An arginine stands at the edge of this site, where a glycine-rich loop runs into a helix lined with aromatic side chains. The target is a CRISPR locus-related DNA-binding protein from Halobacteria, and the binder is a 68-residue minibinder of three helices. All structures and binding effects here are predicted by computation rather than measured.

Target sequence: MARMTTFIATIGFDSTRVTRPVLTYGLEEGDEIVLVQPADDGENDRSNEAREDVRRMVTELQPNVTVDSVALDPEKFYEGIRQSIDRIKSESDDVVLVLGGGARDIYLPVSFSAFLARDEIHTVLQFSDITGSVSEIQIPNFVDPLGDSVVETLEAIVDADEETSLTFISNTLDVAKSTVARHVSELEERGFVRSEKHGKSKMVYPTEEGRLAIDINVF

Starting binder sequence: SDKNRAIATMIYGAMLYLNAGNDDEDEDDDDGGKTAADRILIRMLEQHRPHANPKARELIDRLIRRLQ

Each variant is compared with the reference, the best design up to that point.

When D24G and D26N are modeled together, the complex is stabilized, and both edits enter the reference. In the binder's long acidic loop, Gly24 grazes target Gly102 as well as Phe13 and Ala103, while Asn26 brushes Ala103 and Asp105, which Asp26 did not. Shedding negative charge near that target aspartate may help, as may glycine's flexibility.

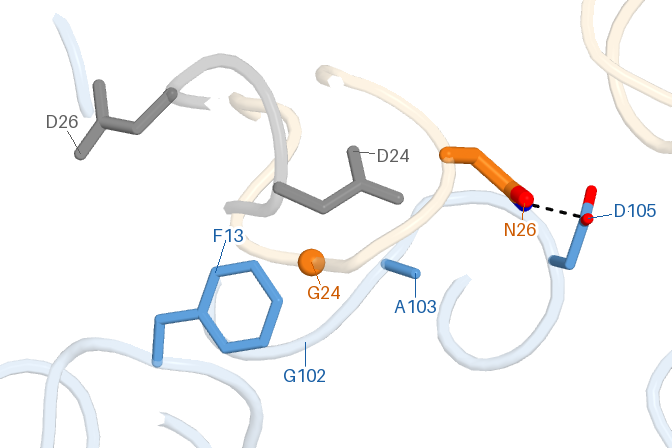
D24G and D26N near target Phe13, Gly102, Ala103 and Asp105, with old side chains gray, new ones orange and target residues blue. Throughout, dashed lines are the polar contacts of just the one model drawn; the text goes by what most predictions agree on, which may be fewer bonds.

L18F with N22V appears to impair predicted binding severely. Phe18, on the binder's first helix, gives up leucine's faint contact with target Arg104. In the loop, Val22 still lies against that arginine but cannot make asparagine's hydrogen bond to its backbone. Either edit could be responsible.

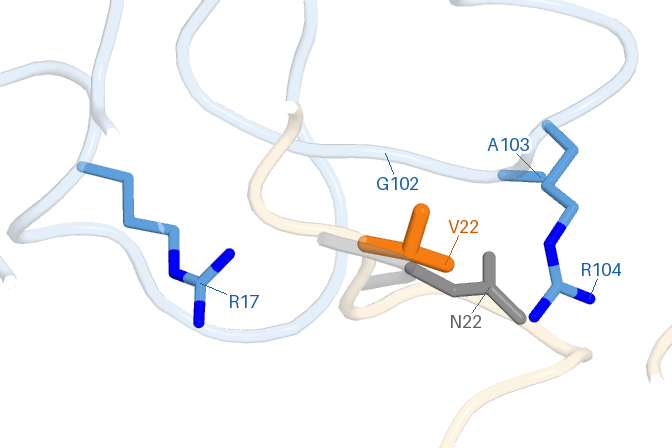
N22V beside target Arg17, Gly102, Ala103 and Arg104.

The computed consequence of D23W is preserved binding, so the reference stands. Binder Asp23 hydrogen-bonds to the backbone of target Gly12, Phe13, Asp14 and Gly102, whereas tryptophan only skims Arg104. Binder Asn22 finds new bonds to target Gly100 and Gly101, so the loop may compensate by rearranging.

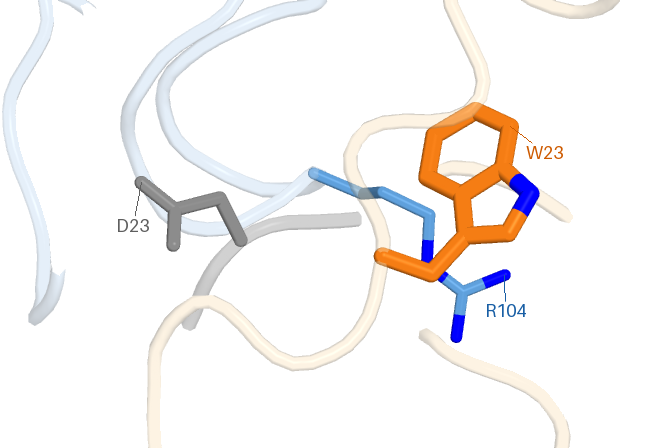
D23W beside target Arg104.

D28Q and D38K are predicted to render the binder far less potent than the reference. Loop position 28 has no lasting target contact either way. On the second helix, Lys38 replaces aspartate's salt bridge to target Arg104 with a like charge, the likelier cause, though it is not tested alone.

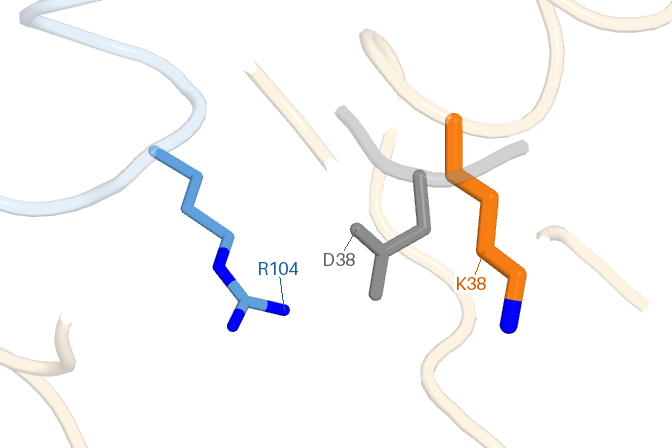
D38K beside target Arg104.

In the L16M and I40T variant, modeled recognition of the target roughly equals that of the reference, which is kept. On the first helix, Met16 trades leucine's contact with target Ile137 for Phe115 and Ile139. On the second, Thr40 meets target Phe77 as isoleucine did. Both thus retain hydrophobic partners.

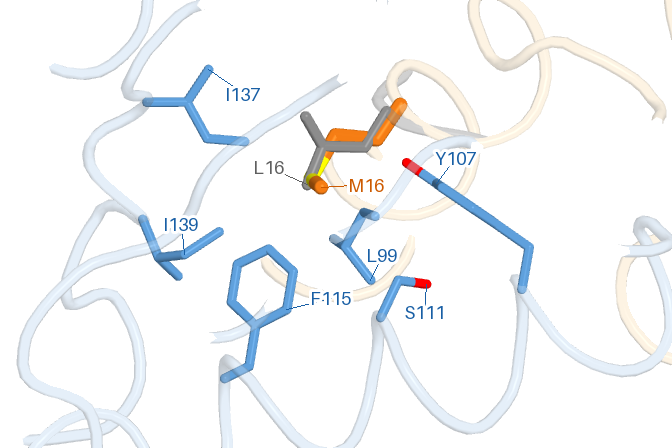
L16M among target Tyr107, Phe115, Ile137 and Ile139.

When A36L is modeled, the complex gains stability, and the edit is carried forward. At the start of the binder's second helix, alanine hardly reaches target Asp105, while leucine rests against Glu75. Binder Glu27 also settles onto target Pro74. The longer nonpolar side chain probably covers surface that alanine left open.

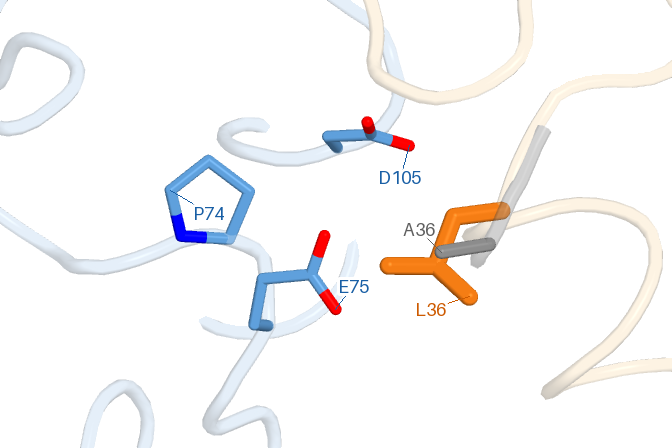
A36L near target Pro74, Glu75 and Asp105.

T9I with Y12L appears to leave predicted binding about the same, and neither is adopted. On the first helix, Ile9 adds target Phe112 and Phe142 to threonine's contact with Phe115. Leu12 stays against Phe115 and Leu212 but loses tyrosine's hydrogen bond to Glu209. Added hydrophobic contact may offset the lost bond.

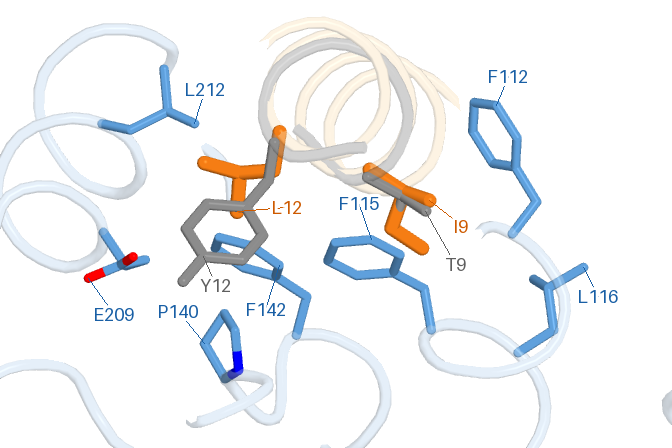
T9I and Y12L among target Phe112, Phe115, Phe142, Glu209 and Leu212.

The predicted consequence of D23V and T35Y is weakened binding. Val23 abandons aspartate's hydrogen bonds and lies against target Gly100 and Tyr107, while Tyr35, just before the second helix, leans on Arg104, which threonine only grazed. Since tryptophan at position 23 was tolerated, losing the aspartate is not a sufficient explanation.

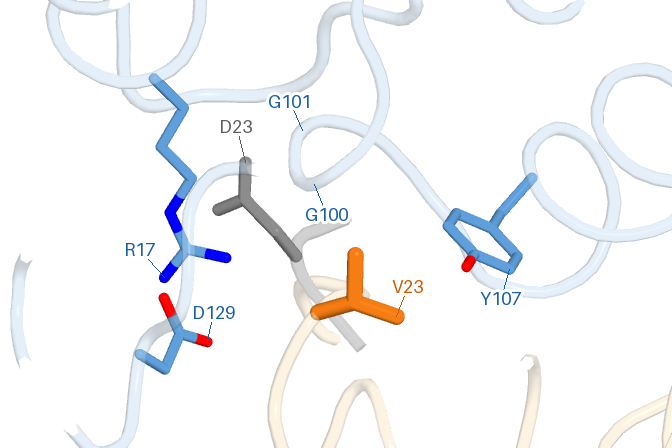
D23V near target Arg17, Gly100, Gly101 and Tyr107.

G21P and K55V may render the binder less potent than the reference, by prediction. Just past the first helix, Pro21 presses on target Arg17, Gly100, Gly101 and Tyr107, where glycine made little contact. On the third helix, Val55 touches target Ile216 but forfeits lysine's salt bridge to Asp215. That loss or a stiffer loop could outweigh the new packing.

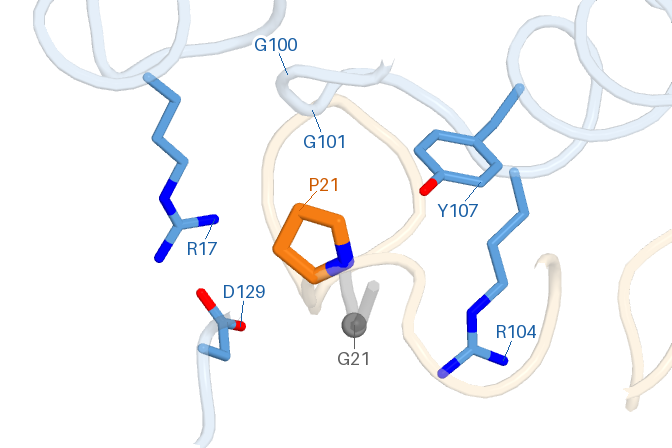
G21P among target Arg17, Gly100, Gly101 and Tyr107.

In the L36K and A37L variant, predicted recognition is far poorer than in the reference, and no reliable bound arrangement emerges. Lysine replaces the leucine on target Glu75. Binder Ala37 sits against target Arg104, Asp105 and Leu108, its backbone bonded to Asp105, so leucine may not fit there. With the placement uncertain, this remains conjecture.

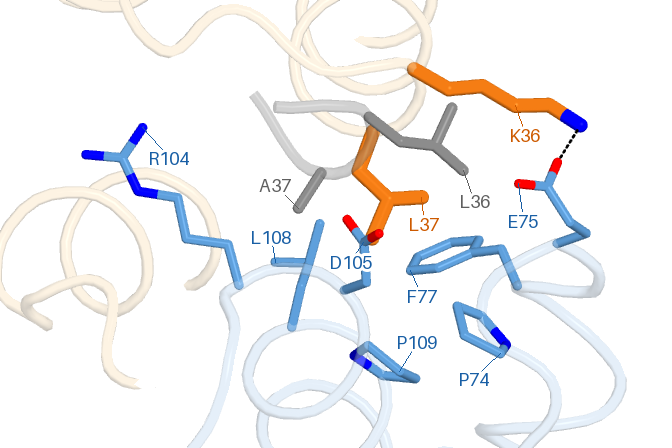
L36K and A37L with target Glu75, Arg104, Asp105 and Leu108.

When G24T and M44W are modeled, the complex is destabilized. Thr24 makes firmer contact than glycine with target Phe13 and Ala103. On the second helix, Trp44 extends methionine's contact with Phe77 to Tyr78 and Phe112 and hydrogen-bonds to Tyr78. These gains do not explain the decline, though binder Asn22 and Glu25 lose hydrogen bonds to the target.

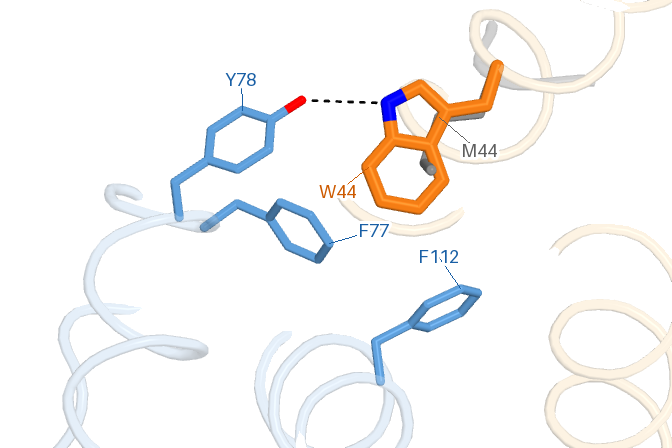
M44W against target Phe77, Tyr78 and Phe112.

R5Q with L16F appears to impair computed binding. Early in the first helix, Gln5 keeps arginine's contact with target Phe142 but loses Val143. Phe16 adds target Leu99, Tyr107, Ser111 and Gln126 to leucine's partners, Phe115 and Ile137. The ring may crowd a space that accepted methionine, or the arginine may be missed.

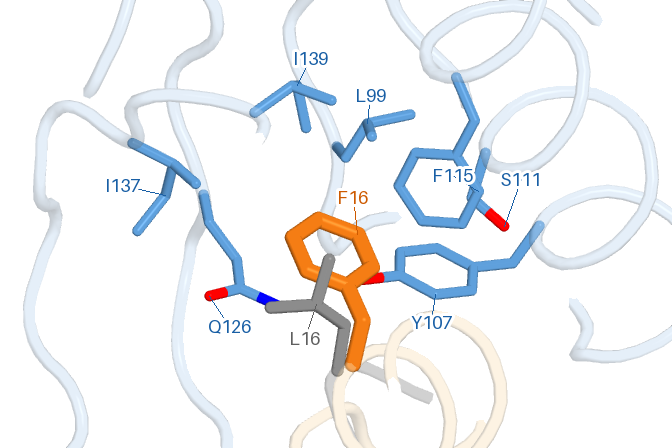
L16F among target Leu99, Tyr107, Ser111, Phe115, Gln126 and Ile137.

The modeled consequence of E25P is weakened binding. Proline touches target Phe13 but drops glutamate's hydrogen bond to Asn44, and neighboring binder Asn26 loses its bonds to the backbone of target Arg104 and Asp105. The rigid ring probably restricts how this loop can lie.

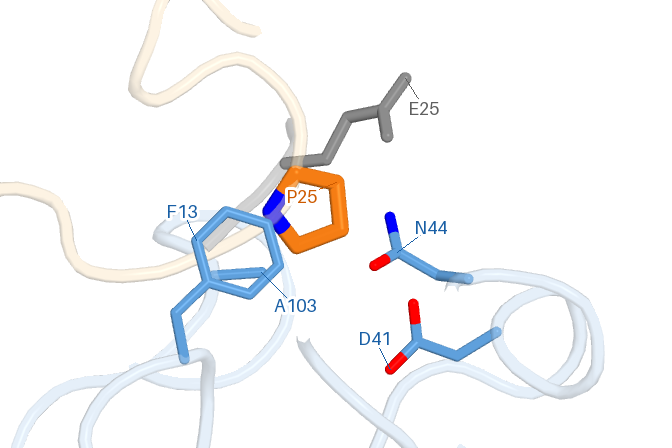
E25P near target Phe13, Asn44 and Ala103.

N19F and A20H are expected to make the binder less potent than the reference. At the end of the first helix, Phe19 meets target Gln126 instead of Ile130. His20 keeps alanine's contact with Tyr107, reaches Gly100 and Gly101, and bonds to the Gly102 backbone. Binder Tyr17 loses its contact with target Tyr107, suggesting that the added bulk displaces existing packing.

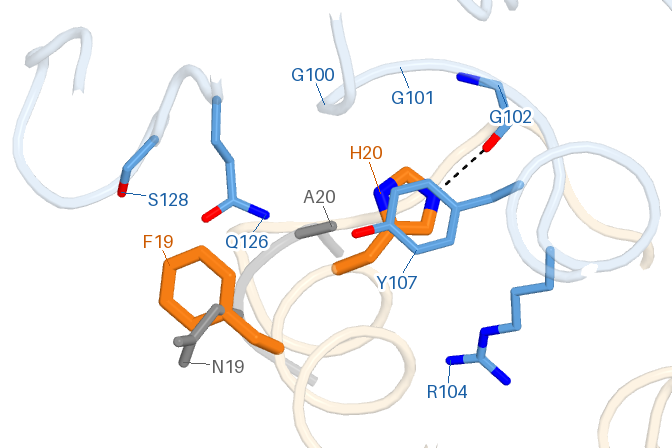
N19F and A20H near target Gly100, Gly101, Gly102, Tyr107 and Gln126.

In the G13V and N22D variant, predicted recognition improves over the reference, and both edits are retained. Midway along the first helix, Val13 nestles against target Phe112 and Phe115, where glycine scarcely reached the latter. Asp22 loses asparagine's hydrogen bond and only brushes Arg104, though its charge complements that arginine. Binder Asn19 gains hydrogen bonds to target Gln126 and Ser128. Filling the aromatic gap is a plausible benefit, but neither edit is tested alone.

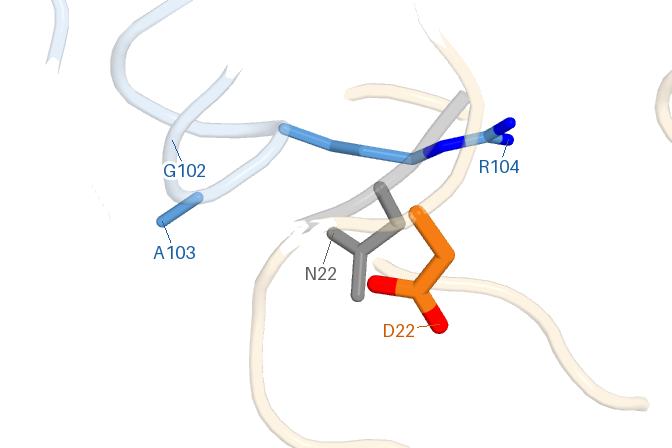
N22D beside target Gly102, Ala103 and Arg104.

When R5E and G21V are modeled, the complex loses stability and the binder shifts position. Glu5 touches target Val143 in place of arginine's Phe142, and Val21 rests on Arg104, which glycine only skimmed. Binder Asn19 loses its bonds to target Gln126 and Ser128. The charge reversal or a less flexible turn could drive the shift.

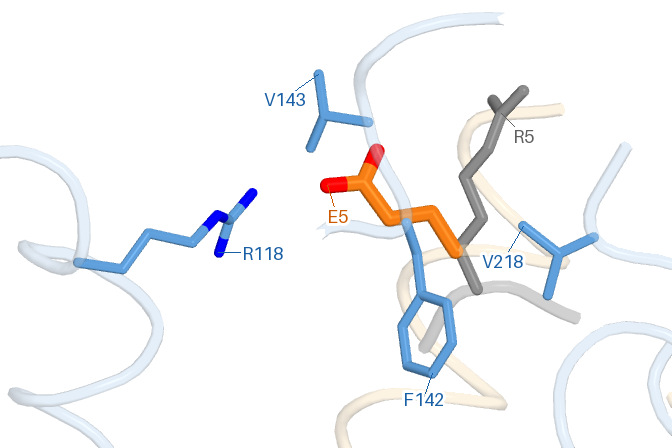
R5E near target Arg118, Phe142, Val143 and Val218.

L16M with I40T, now on the updated reference, appears to have little effect on predicted binding and is not adopted. Met16 keeps leucine's backbone bond to target Tyr107 and reaches Ile137 and Ile139, while Thr40 adds Leu108 to Phe77. Lost polar contacts, binder Asn19 with target Gln126 and binder Asp23 with target Arg17, may cancel these gains.

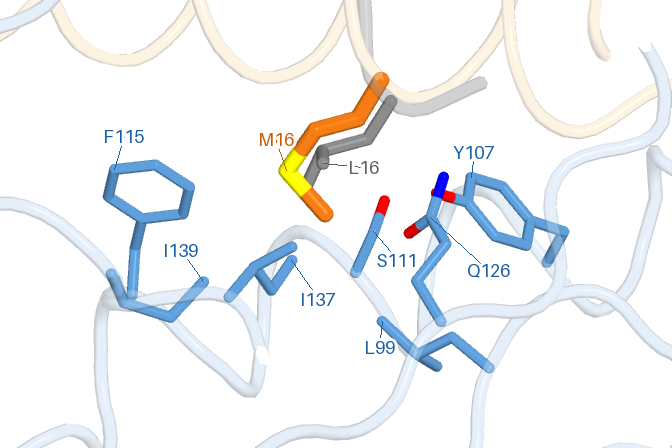
L16M among target Tyr107, Gln126, Ile137 and Ile139.

The best design carries G13V, N22D, D24G, D26N and A36L. It is predicted to bind far better than the starting binder, and its interface is modeled with confidence.

Final binder sequence: SDKNRAIATMIYVAMLYLNAGDDGENEDDDDGGKTLADRILIRMLEQHRPHANPKARELIDRLIRRLQ

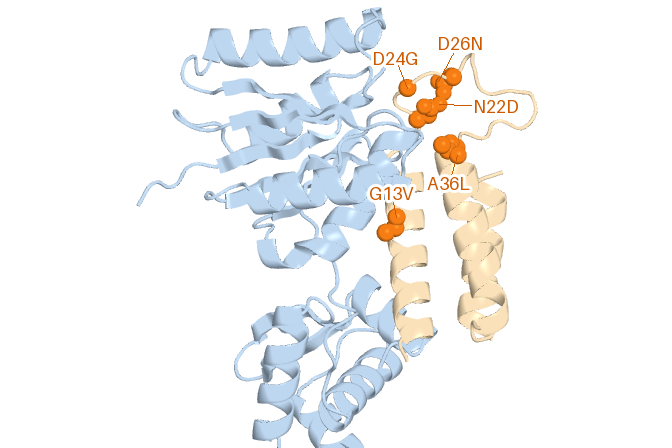
The final complex, with the target pale blue, the binder pale orange and side chains that differ from the start as orange spheres.

The predictions favor a binder that covers the target's hydrophobic surface with closely fitting side chains. Binder Ala8, Thr9, Ile11, Tyr12 and Val13 together cover target Phe112, Phe115, Phe142, Leu212 and Ile216, while Tyr17, Leu41 and Met44 extend the coverage to Tyr107, Leu108 and Phe77. Leucine at binder position 36 is the only gain traced to a single edit. Leucine or methionine serves at 16, and small residues seem safest at 20 and 37.

Around that core, the predictions favor an acidic binder residue at 38 for target Arg104, lysine at 55 for Asp215, arginine at 5 against Phe142, and a hydrogen-bonding side chain at 19 for Gln126 and Ser128. The binder's loop fares best with glycine at 21 and 24 and polar residues at 22, 25 and 26, whereas Asp23 is replaceable despite its many bonds. The things to avoid are proline in that loop, positive charge facing target Arg104, and large rings added merely to touch more surface, although most of these warnings rest on paired edits.